The target is a pyridoxamine 5'-phosphate oxidase N-terminal domain-containing protein.

Target sequence: MAELTADVRALFDGANFATVTSLNADGSPQASVVWAKTDGDDVVFSTVRGRRKDLNFARDPRTAIVVVDHVNPYRYAEVRGKVTVTEDPTGALIDELSHKYTGKSWVEAHAGAERLIVRVIPERVYLRG

Starting minibinder sequence: MSEKTYVFEDDEGNYFIIIFIYDKNGKLIMAIALLLTKDGKLIPIPGNIKSIEKALKLLEEEQ

Predicted starting complex, target first:
């Protein structure tokens, strides 16, 4: 278990965009941009049941997530670890993230979306800059 | 908002990853380039929309 240091927490808790990877069945990466935050010792982000990353994580929980400082593009934090996925039936996490990044409540584009909490449990933590 | 991702593998098992983000009107508003090393490290590559579009074109020409 690796610890999130104060500077790493500040990057993930700021309104900086994160990019997360998961592994396709053939071992190639799938990557996407997410809103993220810290929660205790972990990094969390929201997805929808059935998206590629959700299906990928069910097969192989390994992940890397990187967040780049929106002020200094050479400063970044990278966390590698394993994910756990839990239900978010009210969409509380995506709503909280929406407020953090846009200042507005979240409105789902598609009826019936099932929100999930993806929790990255850190195994390696890296800060540059 | 929508995104499109391109992934290119090199001879050593590293991956170059490019992500484009579009707004609801289809306007390109963000571009992200990353290196995923064969050892699993994810390294962001600094760049702007123009430089990353150029990098994609060069990578596609190598296919």
């Amino acid at each position: 278990m690796a610890e999130l240091t104060a500077d790493v927490r500040a990057l993930f808790d700021g309104a900086n965009f994160a990019t997360v990877t998961s592994l396709n069945a053939d071992g190639s990466p799938q990557a996407s941009v997410v809103w993220a935050k810290t929660d205790g010792d972990d990094v969390v982000f929201s997805t929808v049941r059935g998206r590629r990353k959700d299906l990928n994580f069910a097969r192989d929980p390994r992940t890397a997530i990187v967040v780049v400082d929106h002020v200094n593009p050479y400063r970044y934090a990278e966390v590698r670890g394993k994910v756990t996925v839990t239900e978010d039936p009210t969409g509380a996490l995506i709503d909280e993230l929406s407020h953090k990044y846009t200042g507005k409540s979240w409105v789902e584009a598609h009826a019936g979306a099932e929100r999930l909490i993806v929790r990255v449990i850190p195994e390696r933590v890296y800060l540059r800059g | 908002m929508s995104e499109k991702t391109y992934v290119f593998e090199d001879d050593e098992g590293n991956y170059f990853i490019i992500i484009f983000i579009y707004d609801k009107n289809g306007k390109l508003i963000m571009a992200i380039a990353l290196l995923l090393t064969k050892d699993g490290k994810l390294i962001p590559i600094p760049g702007n929309i123009k430089s990353i579009e150029k990098a994609l074109k060069l990578l596609e020409e190598e296919q």

All structures and changes in binding described here are a model's predictions for each mutant, and none is measured.

## Mutant 1: L34M

Leu34, on the binder's third strand, rests against target Thr19. With L34M, the design is about as likely to bind as before, by the model, and the mutation is not kept. Met34 still meets Thr19 and also reaches target Val66, while binder Leu42 stops packing against target Glu78. The flexible methionine seems to fit, but its extra reach brings no net benefit.

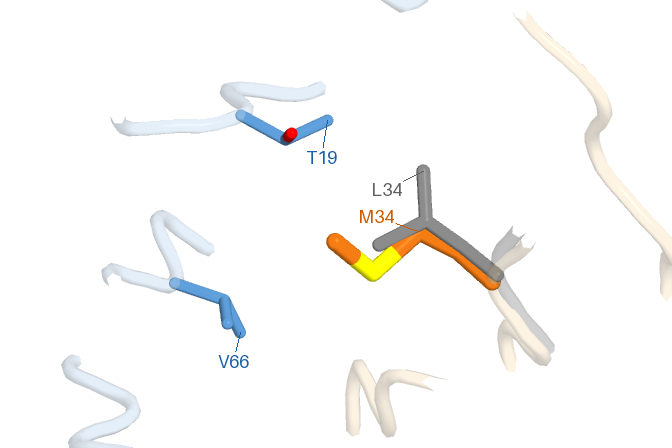
L34M beside target Thr19 and Val66, with the old side chain in gray, the new one in orange and the target's residues in blue. Only one of the repeated predictions is pictured each time, with dashes for its possible hydrogen bonds; the text counts only contacts that most of the models share.

## Mutant 2: L42F

L42F changes a leucine on the binder's fourth strand that nestles among target Thr21, Ala64, Ile65, Val66 and Glu78 and makes a backbone hydrogen bond to Glu78. The model finds this mutant far less likely to bind than the starting design and cannot place it reliably on the target. Both side chains are hydrophobic, so the likely problem is shape: a broad, rigid ring may not fit where leucine does.

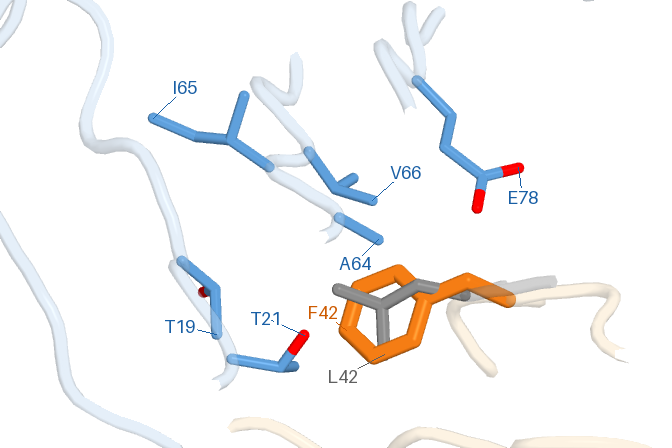
L42F among target Thr19, Thr21, Ala64, Ile65, Val66 and Glu78.

## Mutant 3: T5V and I17F

T5V replaces a first-strand threonine that hydrogen-bonds to the backbone of target Ala31, and I17F replaces a second-strand isoleucine lying against target Pro29 and Ala31. Binding becomes far less likely in the prediction, and no dependable complex emerges. Valine lacks threonine's hydroxyl, and phenylalanine may crowd a close-fitting contact, but the two effects cannot be separated here.

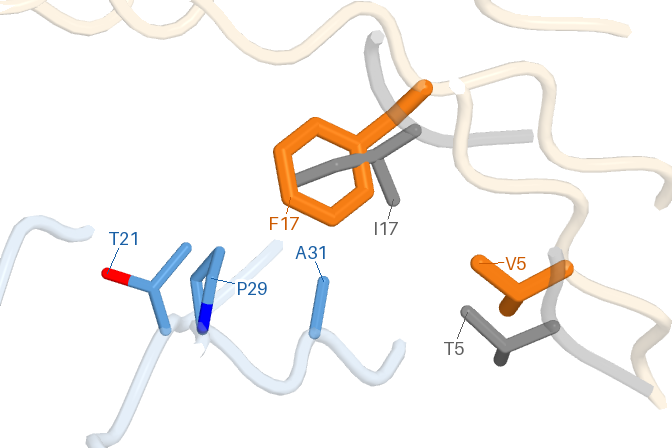
I17F and T5V with target Thr21, Pro29 and Ala31.

## Mutant 4: E3P and I32A

E3P alters binder Glu3, on the first strand, which touches target Ser32 and hydrogen-bonds to the backbone of target Val33. I32A shortens a third-strand isoleucine that only grazes target Thr19 and Val33. By the model, the pair is much less likely to bind, and its position on the target is uncertain. Proline has no amide hydrogen and tends to distort strands, which makes it a plausible cause, though the loss of isoleucine's bulk may also matter.

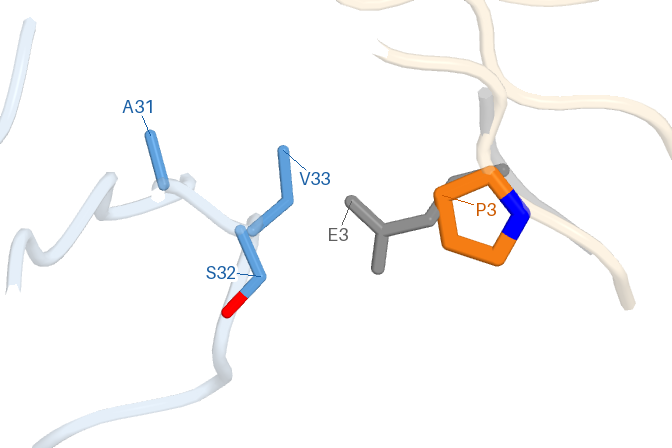
E3P near target Ala31, Ser32 and Val33, with the mutant laid onto the earlier design's pose.

## Mutant 5: M30S and L34A

M30S and L34A both shrink side chains on the binder's third strand, where Met30 meets target Phe17 and Leu34 meets target Thr19. The modelled chance of binding falls steeply, leaving no trustworthy contacts to inspect. Serine and alanine are probably too short to cover the same surface, although either mutation could account for most of the loss.

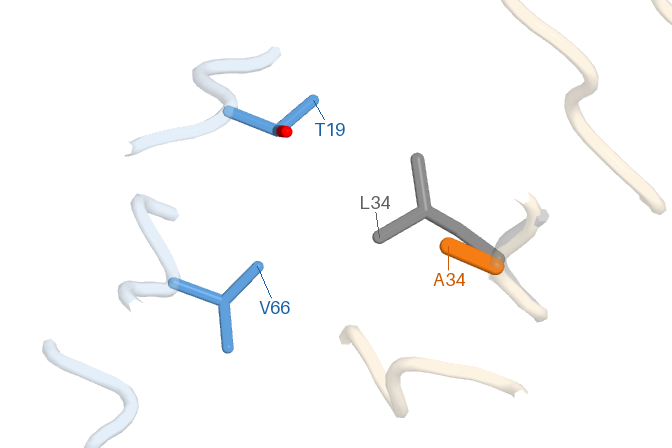
L34A near target Thr19 and Val66, with the mutant superimposed on the earlier design's pose.

## Mutant 6: M30N and P44A

M30N puts a polar amide in place of the binder methionine beside target Phe17. P44A removes a fourth-strand proline ring that sits against target Val66, Val68 and Tyr76. This mutant is far less likely to bind, according to the model, which settles on no convincing arrangement. Each mutation takes away nonpolar surface facing hydrophobic target residues, a reasonable explanation that does not single out either one.

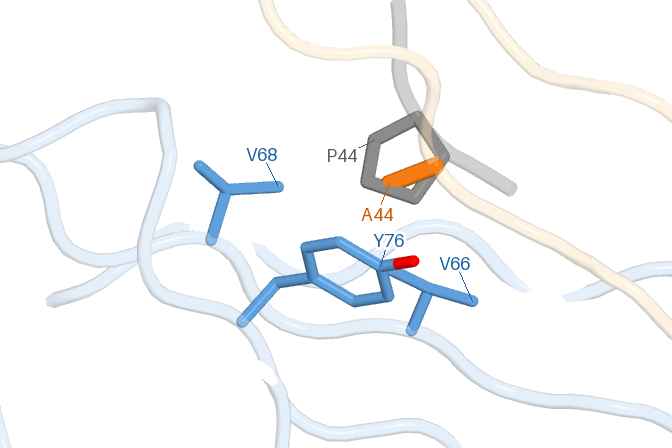
P44A with target Val66, Val68 and Tyr76.

## Mutant 7: L42S and P44L

L42S makes the binder residue amid target Thr21, Ala64 and Val66 small and polar, while P44L enlarges the one facing target Val66, Val68 and Tyr76. Together they make predicted binding far less likely, with no reliable placement of the binder. Serine probably leaves the leucine's site unfilled. A larger side chain two residues along does not rescue the design and may cause crowding of its own.

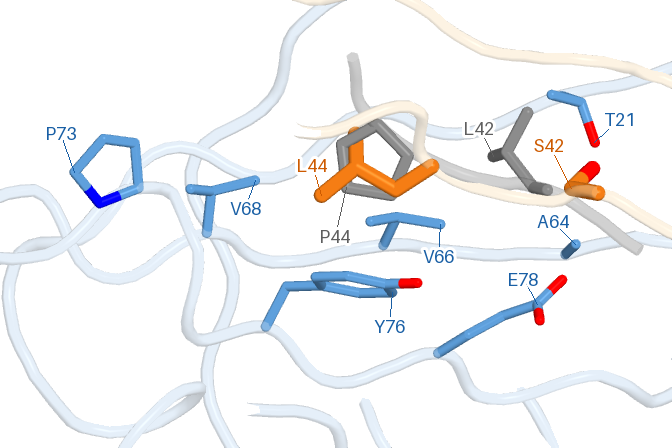
L42S and P44L with target Thr21, Ala64, Val66, Val68, Pro73, Tyr76 and Glu78.

## Mutant 8: L34F and I43T

L34F puts a ring in place of the binder leucine against target Thr19, and I43T changes a fourth-strand residue that just brushes target Tyr76. The model rates the mutant less likely to bind than the starting design.

Phe34 touches target Thr19 and Val66, Thr43 stays marginal, and binder Leu42 loses its packing against target Glu78. L34M produces the same contact changes at no cost, so they do not explain this drop. The stiffer ring or the more polar residue at binder position 43 could be responsible.

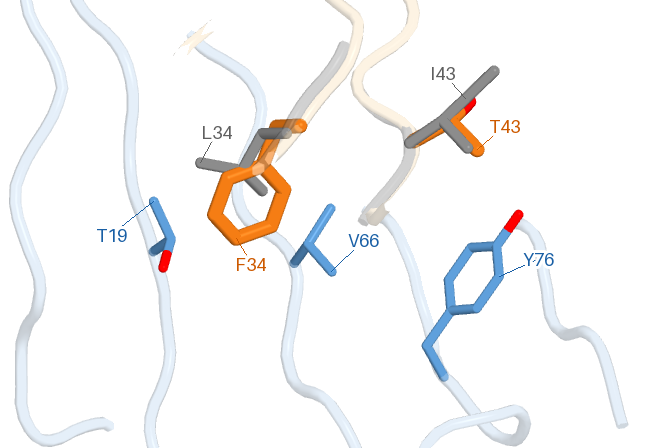
L34F and I43T with target Thr19, Val66 and Tyr76.

## Mutant 9: K41L

Lys41, on the binder's fourth strand, lies against target Arg80 and Tyr126. K41L alone leaves the design far less likely to bind, by the model, and without a well-defined complex. Removing a positive charge next to an arginine might be expected to help, so simple charge counting fails here. The site may need a long, flexible side chain with a polar tip, which the shorter, branched leucine cannot supply.

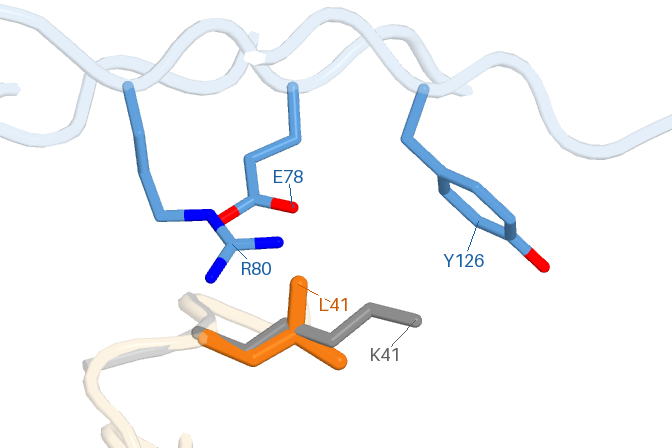
K41L near target Glu78, Arg80 and Tyr126, with the mutant laid onto the earlier design's pose.

## Mutant 10: Y15Q and L36I

Y15Q removes a ring on the binder's second strand that covers target Ser28 and Pro29. L36I reshapes a third-strand leucine that touches the same proline. The prediction is that binding is much less likely, and the binder's position is unresolved. Aromatic rings pack well against proline, so losing the tyrosine could be costly, but this pair cannot establish that.

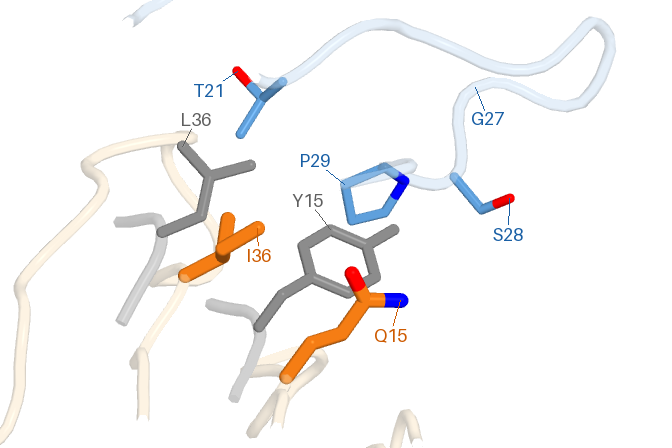
Y15Q and L36I with target Thr21, Gly27, Ser28 and Pro29.

## Mutant 11: L36I

L36I now appears by itself, changing the leucine against target Pro29 while binder Tyr15 stays in place. By the model, this mutant is far less likely to bind than the starting design, which remains the best design so far.

Ile36 still touches target Pro29, but binder Glu3 no longer packs against target Ser32, and binder Thr5 loses its hydrogen bond to target Ala31. Isoleucine branches closer to the backbone than leucine and may shift how the sheet sits. Since L36I is enough for a large loss, the previous mutant says little about Y15Q.

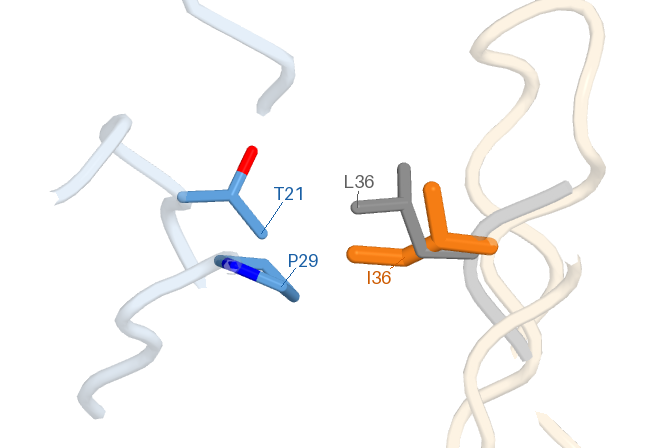
L36I with target Thr21 and Pro29.

## Mutant 12: L36F

L36F gives the same binder position, next to target Pro29, an aromatic side chain. The model judges this mutant more likely to bind, and it becomes the best design so far.

Phe36 keeps the Pro29 contact and extends to target Leu23. The ring probably covers hydrophobic surface beyond leucine's reach while avoiding isoleucine's branch near the backbone. Binder Thr5 loses its hydrogen bond to target Ala31, and binder Leu42 its packing against target Glu78, so neither contact appears essential.

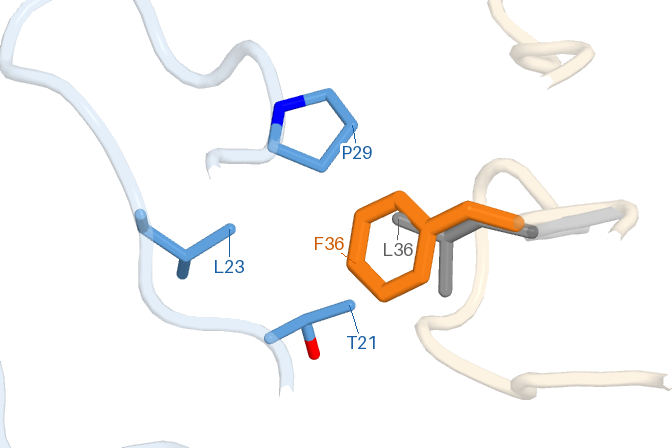
L36F with target Thr21, Leu23 and Pro29.

## Mutant 13: L42E

In the design carrying Phe36, L42E replaces the leucine that sits against target Thr21, Ala64 and Val66 and has a backbone hydrogen bond to target Glu78. Binding is far less likely in the model's estimate, and no credible complex forms. Burying a carboxylate among mostly nonpolar residues is probably too costly. Taken with L42F, this suggests that the site selects for both shape and hydrophobicity.

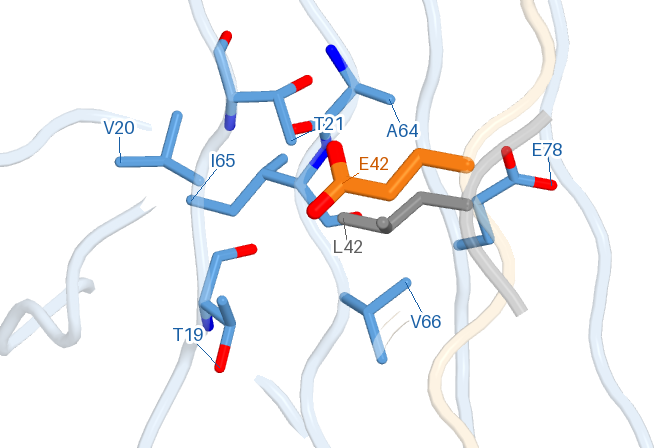
L42E among target Thr21, Ala64, Val66, Glu78 and their neighbours, with the mutant superimposed on the earlier design's pose.

## Mutant 14: D11K and K41R

D11K reverses the charge of a binder loop residue with no persistent target contact. K41R replaces the lysine that rests against target Arg80, close to its like charge. The combination is more likely to bind, by the model, and both mutations join Phe36 in the best design so far.

Arg41 meets target Arg80 much as lysine does, and Lys11 finds no lasting partner, so the contacts leave the gain unexplained. Arginine preserves the length and polar tip that leucine lacks, while D11K makes the binder's net charge more positive. Either could contribute.

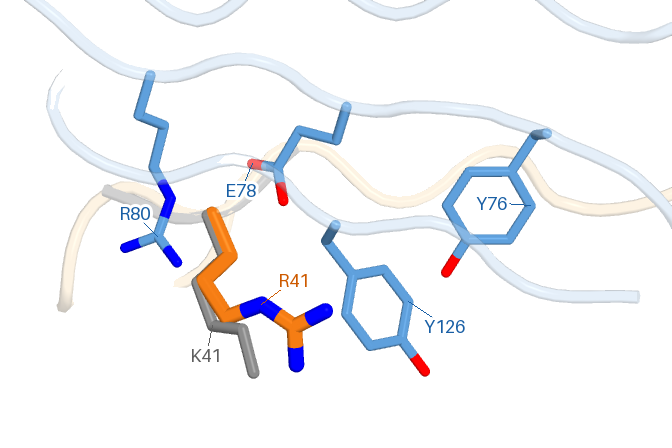
K41R with target Tyr76, Glu78, Arg80 and Tyr126.

## Mutant 15: E12K and N48S

E12K and N48S change two binder loop residues, neither of which touches the target consistently. The predicted likelihood of binding is essentially unchanged from the best design so far, and neither mutation is carried forward. Lys12 and Ser48 also lack stable contacts, which probably explains the indifference. A second acid-to-lysine swap in this loop brings no evident benefit, at least alongside N48S.

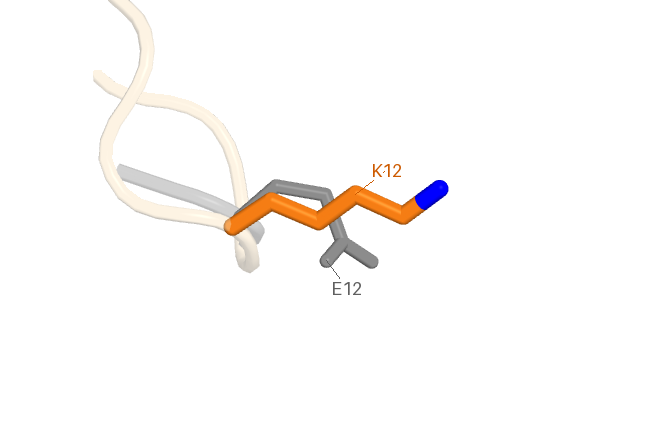
E12K, with no target residue close enough to be drawn.

## Mutant 16: P46A

P46A replaces a proline in the loop after the binder's fourth strand, where it leans on target Tyr74. The model makes this mutant less likely to bind, so the proline stays. Ala46 still touches Tyr74, and no lost contact accounts for the decline. Proline may offer the aromatic ring a broader surface or hold the loop in a more suitable shape.

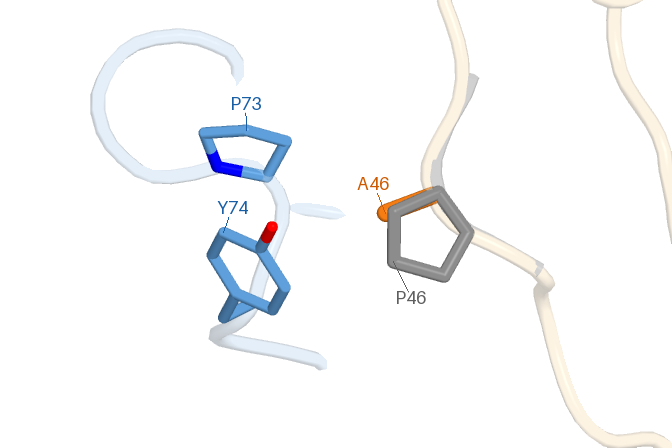
P46A with target Pro73 and Tyr74.

## Mutant 17: I32V and L34N

I32V trims the binder residue that skims target Thr19 and Val33, and L34N swaps the leucine against Thr19 for a polar residue of similar size. The mutant is about as likely to bind as the best design so far, by the model, and is not kept.

Val32 remains peripheral, and Asn34 still meets target Thr19. Binder Leu42 gains a contact with that threonine, while binder Val7 loses its contact with target Pro29. Binder position 34 apparently need not be hydrophobic, perhaps because its threonine partner is itself partly polar.

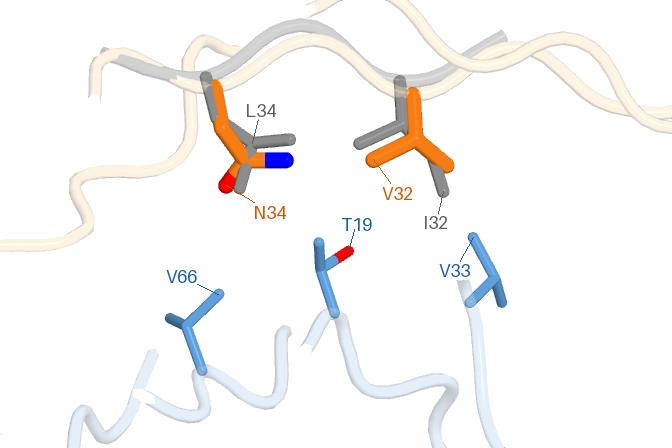
L34N and I32V with target Thr19, Val33 and Val66.

## What the target wants from a binder

The best design overall is mutant 14, which carries D11K, L36F and K41R. It is predicted to be more likely to bind than the starting design, and the model is confident of its interface.

Final sequence: MSEKTYVFEDKEGNYFIIIFIYDKNGKLIMAIALLFTKDGRLIPIPGNIKSIEKALKLLEEEQ

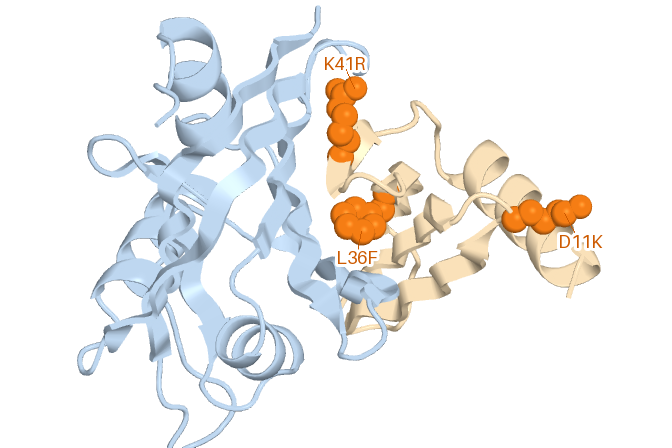
The final complex, with the target in pale blue, the binder in pale orange and the side chains that differ from the start as orange spheres.

The predictions favor a binder sheet that lays closely fitted, mostly hydrophobic side chains across the target's strands. At binder position 42 they favor leucine, against target Thr21, Ala64 and Val66, with a backbone hydrogen bond to Glu78. At binder position 36 they favor phenylalanine, which in the final complex spans target Thr21, Leu23 and Pro29. Binder position 41 does well with arginine or lysine despite the nearby target Arg80, and position 46 prefers proline to alanine against target Tyr74.

Other binder contacts are sensible to preserve, though none is tested alone: Pro44 with target Val66, Val68 and Tyr76, Met30 with target Phe17, and Glu3, Val7, Tyr15, Ile17, Ile19 and Ile21 along the target stretch from Ser28 to Val33. There is more freedom at binder position 34, where methionine is tolerated, as is asparagine alongside I32V, and at loop positions 12 and 48.

The predictions most clearly disfavor phenylalanine or glutamate at binder position 42, isoleucine at 36 and leucine at 41. Paired mutations also argue for caution with proline in the first strand and with shrinking several hydrophobic contact residues at once.